# Designing a minibinder for a DUF2007 domain-containing protein

The target is a DUF2007 domain-containing protein from Gammaproteobacteria.

Target sequence: MELVYTHPSHLVVAQARHALERLAIPCVVHNEYAAGAAGELAPIDTWPELWVTRSRDAERARLAIERAQAAIEEADWRCPRCASESPATFEFCWHCGQGRSGG

Starting binder sequence: QPLNSKEWREIAMRSKSGKLYPARIKWYKDDDGTTARAIGILDGITLYAEMDLENPSSIRISVSSEYESEEIESLSYQFQYFLLKLLLKLAQ

Modelled complex:
Amino acid sequence: MELVYTHPSHLVVAQARHALERLAIPCVVHNEYAAGAAGELAPIDTWPELWVTRSRDAERARLAIERAQAAIEEADWRCPRCASESPATFEFCWHCGQGRSGG
Amino acid sequence: QPLNSKEWREIAMRSKSGKLYPARIKWYKDDDGTTARAIGILDGITLYAEMDLENPSSIRISVSSEYESEEIESLSYQFQYFLLKLLLKLAQ
Repeated sequence: MELVYTHPSHLVVAQARHALERLAIPCVVHNEYAAGAAGELAPIDTWPELWVTRSRDAERARLAIERAQAAIEEADWRCPRCASESPATFEFCWHCGQGRSGG
Repeated sequence: QPLNSKEWREIAMRSKSGKLYPARIKWYKDDDGTTARAIGILDGITLYAEMDLENPSSIRISVSSEYESEEIESLSYQFQYFLLKLLLKLAQ
């Protein structure tokens, strides 16, 4: 087994796990229950950990996780109508439907 | 304090290449208040996210089919992350 990813947010680790599962890479999460509440950061020594069961998968697992993380790096935009924040790739506000460019 | 959506919200997603894909979102808490759900559709691919409100570590997401391109895959990851964050807002 080899550790390939860890993050204080279990949401981020859950997304990384999903990226590996779509590639059929066998993996397990350790400490997945440490935070107790969604969105809370786990204490530093209890961060959720994503492990591949076979070390030969580690490099392609890390690359897949990097691709998934890169997709979520762009800054959100604030809706001029309702102030909700939407991902950079959304053309319309998720909350009220206001267009970004028509704003 | 996002409210339950009554209808699908059309959001459309634009890739880095500038191409626009049809996309829509729906979210709600179940009637008994135990589960929050968020559903996204991106170019015909359904993304399901759900969470037991009393156990936020139960949060999970699934995707209905294979990605047809790397561009769709990238948009899907951002959409997935947004759906997960939306569930946290429904849980307060």

All structures and binding effects described here are computed predictions, not laboratory measurements.

## Val63Phe + Phe82Leu

From what the model says, Val63Phe + Phe82Leu likely diminishes binding, so the starting binder remains the current lead. Phe63 reaches target Arg22 as well as His18, while Leu82 keeps its predecessor's target partners, Pro87, Phe90 and Trp94. Binder Ile11 and Ser65 lose backbone hydrogen bonds. Leucine may fill its site less fully than a ring, although either edit could be responsible.

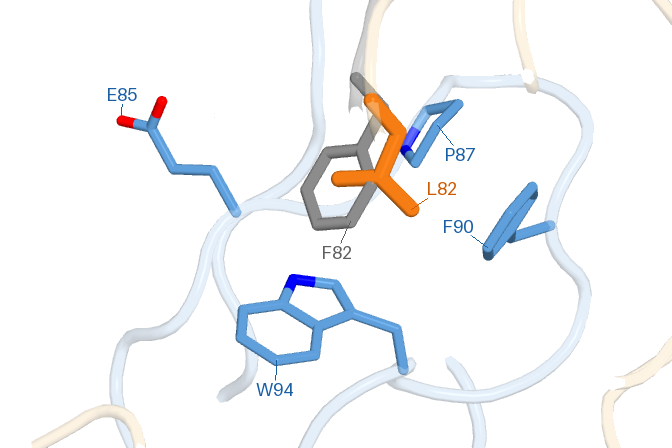
Phe82Leu beside target Pro87, Phe90 and Trp94, with the old side chain gray, the new one orange and target residues blue. Dashes in these pictures mark polar contacts in a single prediction; a bond that most other predictions lack is treated as absent in the text.

## Ile61Leu + Ser74Arg

With Ile61Leu + Ser74Arg, the binder is expected to bind more tightly, and this design becomes the current lead. Strand residue Ile61 only grazes target His18, whereas Leu61 rests against Gln15 and His18 and hydrogen-bonds to the histidine through its backbone. Helix position 74 remains at the fringe of target Ala71. The contacts suggest a better-seated strand, but the edits are not tested separately.

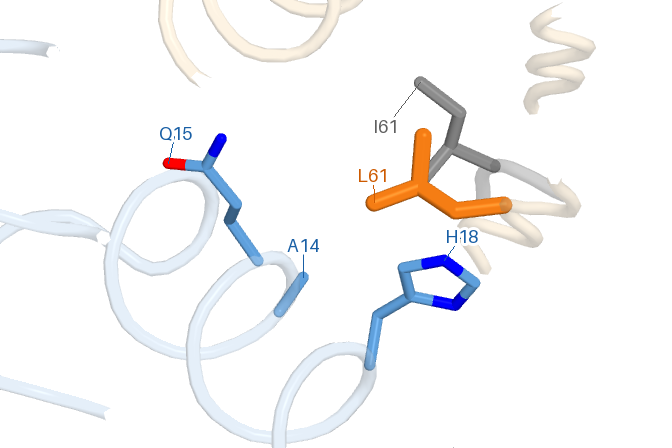
Ile61Leu with target Ala14, Gln15 and His18.

## Met13Gln + Leu88Glu

Next to the current lead, the Met13Gln + Leu88Glu variant is predicted to bind far worse and is dropped. In the lead, Met13 lies against target Phe90 and Leu88 against target Leu11. The variant cannot be placed reliably, so its contacts are unknown. Putting a charge beside a nonpolar leucine is one plausible cost.

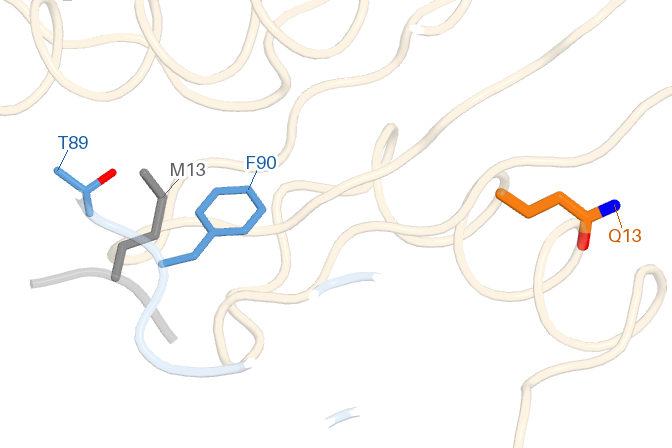
Met13Gln, overlaid on the earlier design's pose, near target Thr89 and Phe90.

## Leu20Met + Ser62Met

When Leu20Met + Ser62Met is tried, modelled binding holds about steady, and the lead is unchanged. Met20 takes over leucine's contact with target Glu91, and Met62, like serine, hardly reaches target His18. Binder Pro56 loses its backbone hydrogen bond to target His10. Neither methionine finds a new partner.

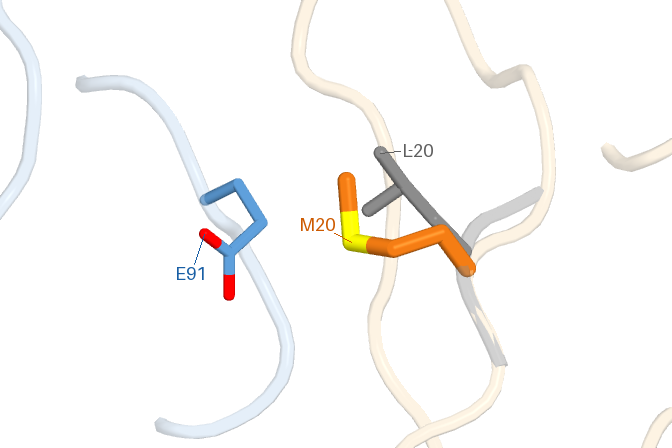
Leu20Met beside target Glu91.

## Tyr67Glu + Leu84Ile

The model indicates that Tyr67Glu + Leu84Ile likely weakens binding, and neither edit is kept. Loop residue Tyr67 leans on target Arg22, but Glu67 finds no lasting partner. On the helix, Ile84 only brushes target Leu11, which leucine meets directly. Binder Glu68 gains a salt bridge to target Arg22, apparently too little to repay the lost packing.

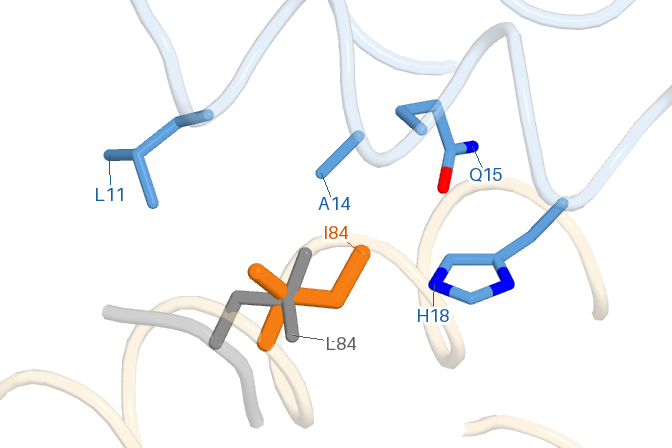
Leu84Ile with target Leu11, Ala14, Gln15 and His18.

## Phe79Tyr + Gln80Asn

With Phe79Tyr + Gln80Asn, the binder is expected to bind about as tightly, so the lead stands. Either ring at 79 meets target Phe90, suggesting room for the hydroxyl. Asn80 hydrogen-bonds to target His18, which glutamine only skims, while binder Arg9 loses its bond to the backbone of target Trp94.

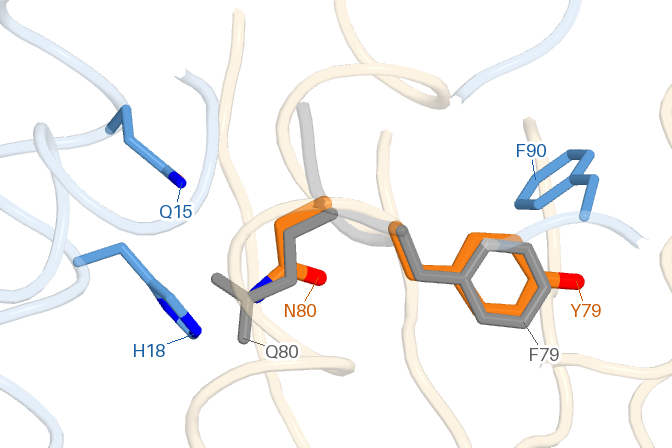
Gln80Asn and Phe79Tyr with target Gln15, His18 and Phe90.

## Arg9Leu + Leu61Ile

Compared with the current lead, the Arg9Leu + Leu61Ile variant is predicted to bind worse and is set aside. Arg9 hydrogen-bonds to the target backbone at Trp94 and His95; leucine can only lie along that stretch. Ile61 keeps the backbone bond to target His18 but lets go of Gln15. Either loss could matter.

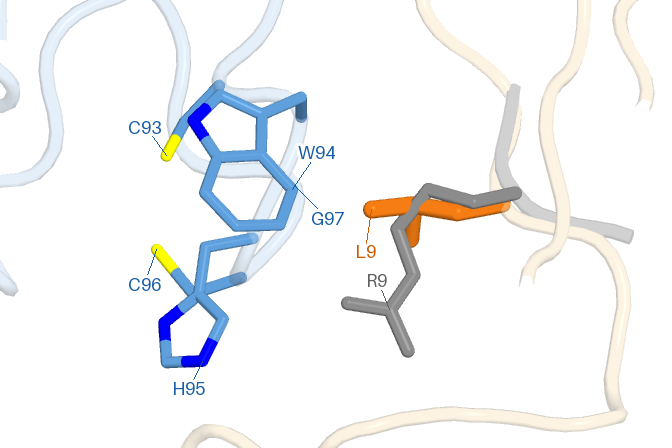
Arg9Leu alongside the target segment from Cys93 to Gly97.

## Tyr81Met + Leu84Ile

On trying Tyr81Met + Leu84Ile, computed binding drops, and the lead is retained. Tyr81 spans target Val12 and Ile72, whereas Met81 contacts Gln15 instead. Ile84 here stays against target Leu11. A broad ring may suit the nonpolar pair better, although Leu84Ile has now appeared in two unfavorable designs and may share the cost.

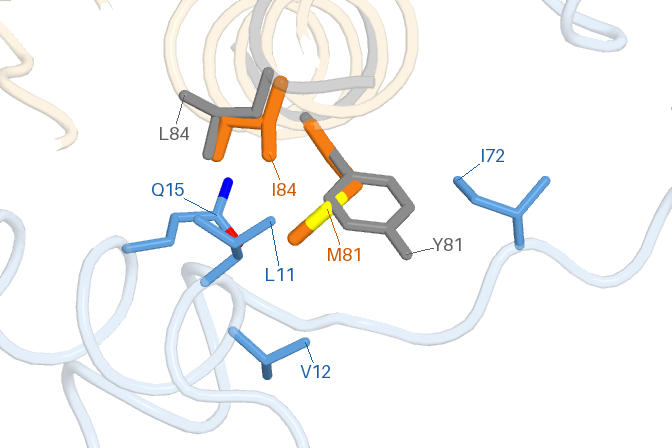
Tyr81Met and Leu84Ile with target Leu11, Val12, Gln15 and Ile72.

## Ile11Thr + Tyr77Leu

According to the model, Ile11Thr + Tyr77Leu likely enhances binding, and both edits join the current lead. Thr11 still touches target Phe90 and hydrogen-bonds to the backbone of Phe92, in place of isoleucine's backbone pairing with Glu91 and Phe92. Leu77 preserves tyrosine's contacts with target Gln15, Ala68 and Ala71.

Nearby, binder Gln78 gains a hydrogen bond to the backbone of target Ala71, and binder Gln80 one to target Gln15, though some other contacts lapse. The smaller leucine may let the helix settle differently, but the credit belongs to the pair.

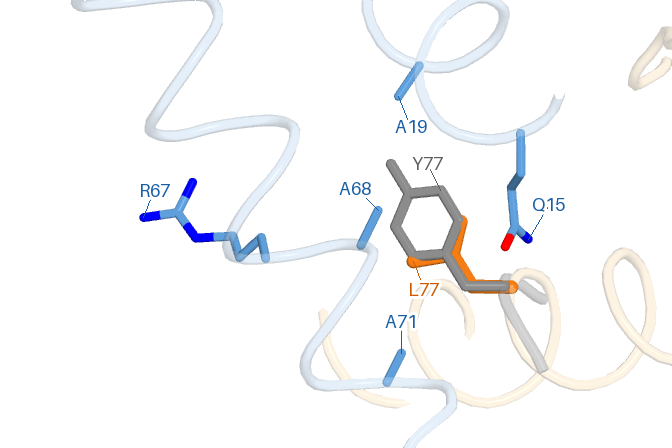
Tyr77Leu among target Gln15, Ala19, Arg67, Ala68 and Ala71.

## Ala12Lys + Val63Leu

With Ala12Lys + Val63Leu, the binder is expected to bind much less tightly, and the edits are discarded. Lys12 maintains the backbone pairing with target Glu91. Leu63 keeps valine's contact with target His18 but loses Arg22, and binder Leu61 no longer hydrogen-bonds to that histidine. A longer side chain at 63 may unseat this strand.

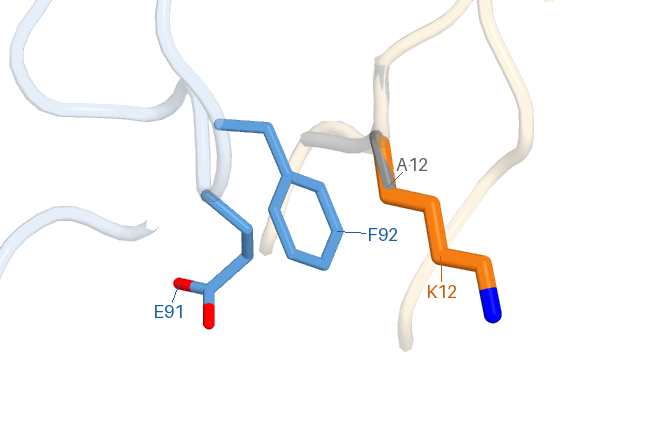
Ala12Lys beside target Glu91 and Phe92.

## Ala12Lys + Met13Gln

The Ala12Lys + Met13Gln variant is predicted to bind about as well as the current lead, which stays. Lys12 again pairs with target Glu91 through its backbone, an interaction that needs no particular side chain. Gln13 retains methionine's contact with target Phe90 and adds a hydrogen bond to Thr89. This tolerance points to Val63Leu and Leu88Glu as the likelier causes of the earlier large losses, although Leu88Glu was tried on an older lead.

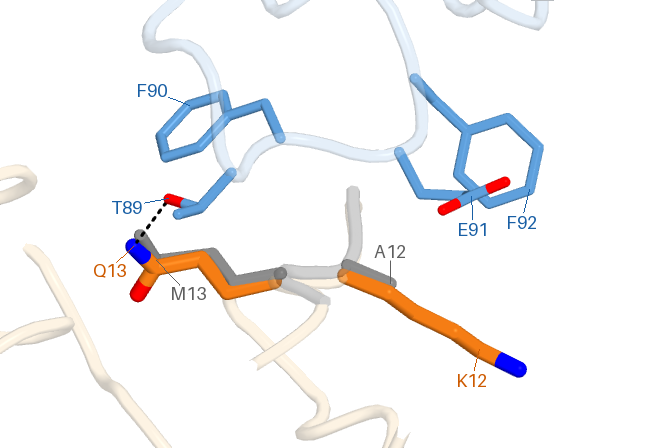
Ala12Lys and Met13Gln along target Thr89, Phe90, Glu91 and Phe92.

## Trp27Glu + Gln80Ile

When Trp27Glu + Gln80Ile is tried, modelled binding falls sharply, and the design is rejected. Glu27 still reaches target Trp94, but offers a small charged group in place of a broad aromatic face. Ile80 touches target His18 yet cannot reproduce glutamine's hydrogen bonds to Gln15 and His18. Each edit plausibly mismatches the polarity of its site.

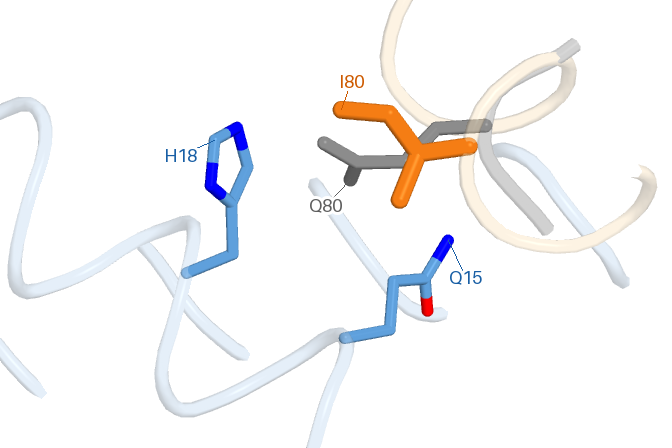
Gln80Ile with target Gln15 and His18.

## Ile59Leu + Leu88Ile

From what the model says, Ile59Leu + Leu88Ile likely diminishes binding greatly, so the lead stands. Position 59 shifts from target Ala14 to Leu11, while position 88 keeps target Leu11 but trades Glu40 for Ala38. Binder Pro56 and Gln80 lose hydrogen bonds to target His10 and Gln15, respectively. Since both edits merely move a branch point, shape appears to matter here beyond hydrophobicity.

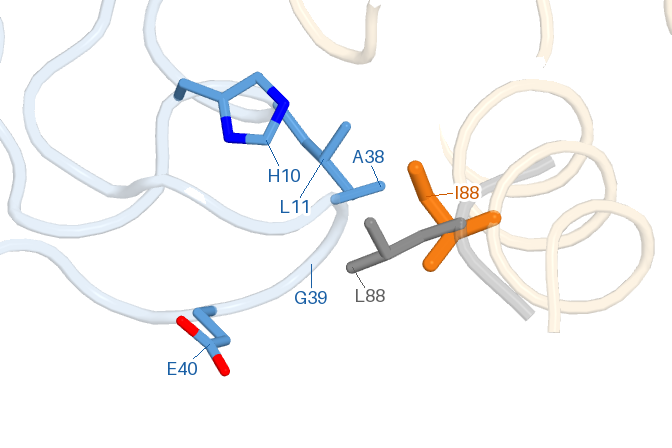
Leu88Ile near target Leu11, Ala38 and Glu40.

## Gln78Tyr + Gln92Val

With Gln78Tyr + Gln92Val, the binder is expected to bind far less tightly, and neither edit is carried forward. Gln78 hydrogen-bonds to target Thr89 and the Ala71 backbone; tyrosine stays against both but bonds to target Glu74 instead. The binder's terminal residue 92 loses only a glancing contact with target Ala38. Breaking the glutamine's bridge at 78 seems the likelier cost.

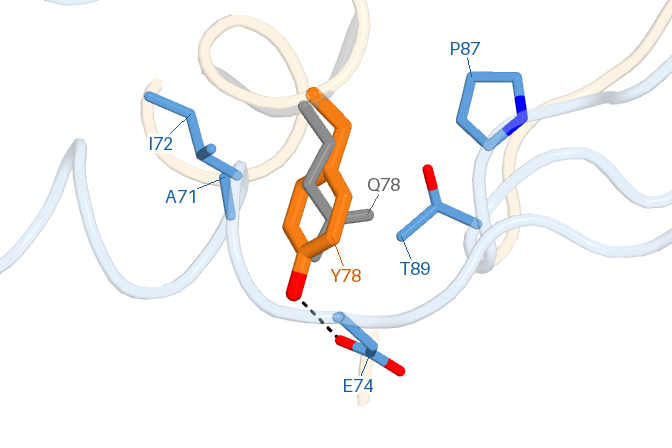
Gln78Tyr with target Ala71, Glu74 and Thr89.

## Arg14Thr + Phe82Val

Next to the current lead, the Arg14Thr + Phe82Val variant is predicted to bind much worse and is dropped. Thr14 keeps the backbone pairing with target Thr89, but the salt bridge to Glu91 gives way to a hydrogen bond. Val82 reaches target Pro87 alone, losing Phe90 and Trp94. Both the missing charge and the underfilled aromatic site probably contribute.

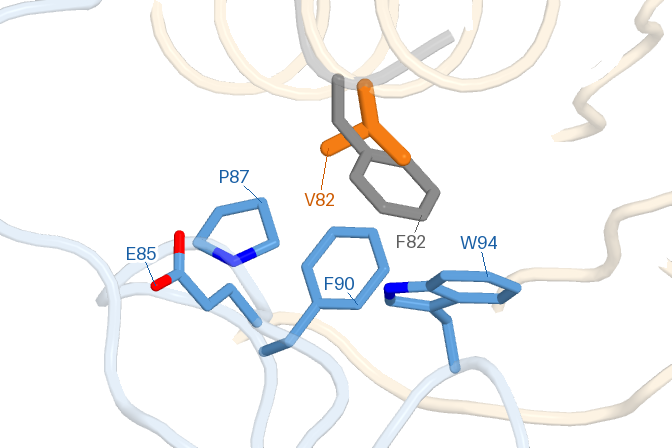
Phe82Val beside target Pro87, Phe90 and Trp94.

## Glu66Gln + Leu86His

On trying Glu66Gln + Leu86His, computed binding drops steeply, leaving the lead unchanged. Neutral Gln66 cannot sustain the loop's salt bridge with target Arg22. His86 remains against target Trp94, but its polar ring may be a poorer partner there than leucine. The two effects cannot be separated.

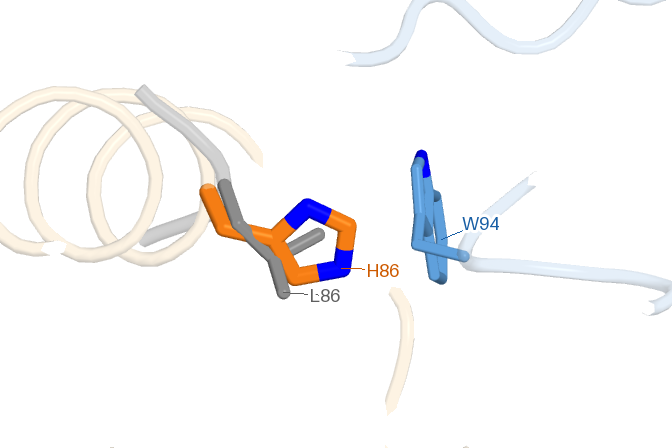
Leu86His beside target Trp94.

## Leu20Met + Ser65Thr

The model suggests that Leu20Met + Ser65Thr likely has little effect on binding, and the pair is not adopted. Met20 again matches leucine's contact with target Glu91. Position 65 hydrogen-bonds to target Arg22 through its backbone, which threonine supplies just as serine does.

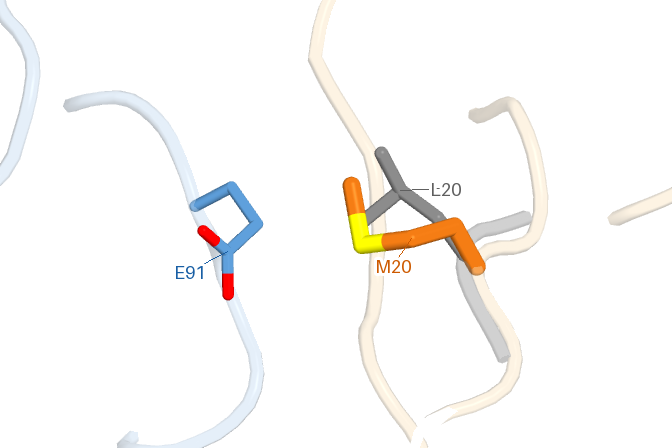
Leu20Met next to target Glu91.

## Thr11Phe + Phe79Tyr

With Thr11Phe + Phe79Tyr, the binder is expected to bind much more weakly, and the lead is retained. Phe11 contacts target Phe90 and Phe92 but forfeits threonine's hydrogen bond to the Phe92 backbone. Tyr79 stays against target Phe90 and was tolerated in an earlier pairing, so suspicion falls on the bulk and lost bond at 11.

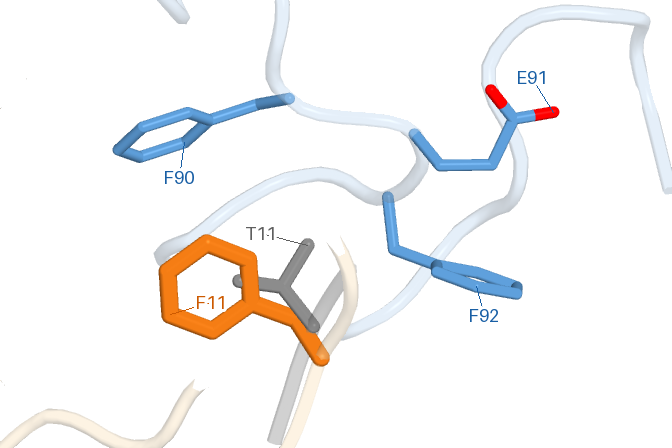
Thr11Phe with target Phe90, Glu91 and Phe92.

## Val63Asp + Phe82Tyr

Compared with the current lead, the Val63Asp + Phe82Tyr variant is predicted to bind far worse and is discarded. Asp63 exchanges valine's packing against target His18 for a hydrogen bond. Tyr82 bonds to target Trp94 and the Glu85 backbone but leaves Phe90. The new bonds may not repay the lost packing and the cost of stripping water from polar groups.

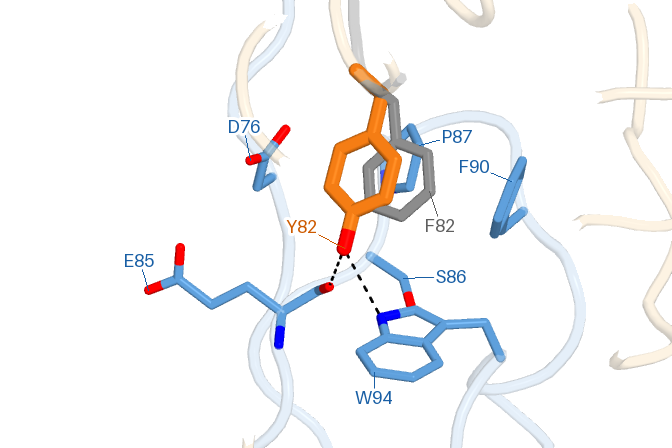
Phe82Tyr among target Glu85, Pro87, Phe90 and Trp94.

## Ile11Thr + Ile61Leu + Ser74Arg + Tyr77Leu

The best design overall carries these four edits. It is predicted to bind far better than the starting binder, and its interface is modelled with confidence.

Final binder sequence: QPLNSKEWRETAMRSKSGKLYPARIKWYKDDDGTTARAIGILDGITLYAEMDLENPSSIRLSVSSEYESEEIERLSLQFQYFLLKLLLKLAQ

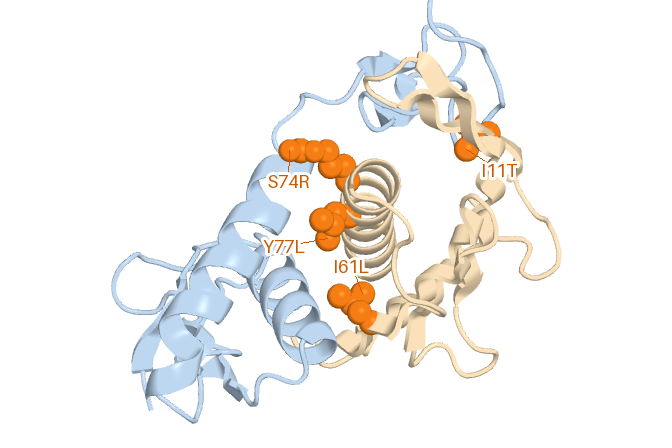
The whole final complex, with the target pale blue, the binder pale orange and side chains that differ from the start as orange spheres.

## What this target wants from a binder

Along target Thr89 to Phe92, the predictions favor a binder strand paired through its backbone, with a small hydrogen-bonding threonine at 11 and arginine at 14 facing target Glu91. Around target Pro87, Phe90 and Trp94, they favor nonpolar cover from binder Trp27, Phe82 and Leu86, with an aromatic ring at 79.

Against the target helix running through Leu11 to Arg22, the preferred binder residues are closely fitted aliphatics: Ile59, Leu61, Val63, Leu77, Leu84 and Leu88. Binder Tyr81 spans target Val12 and Ile72, binder Gln78 and Gln80 supply bridging hydrogen bonds, and binder Glu66 and Tyr67 engage target Arg22. Binder positions 12, 13, 20, 62 and 65 appear to tolerate the substitutions tried.

Because the edits come in pairs, these individual preferences are inferences. Taken together, the predictions disfavor replacing binder Val63 or Phe82, adding bulk at 11 or 78, changing the branching of side chains near target Leu11, removing salt bridges, and putting charge into nonpolar contacts.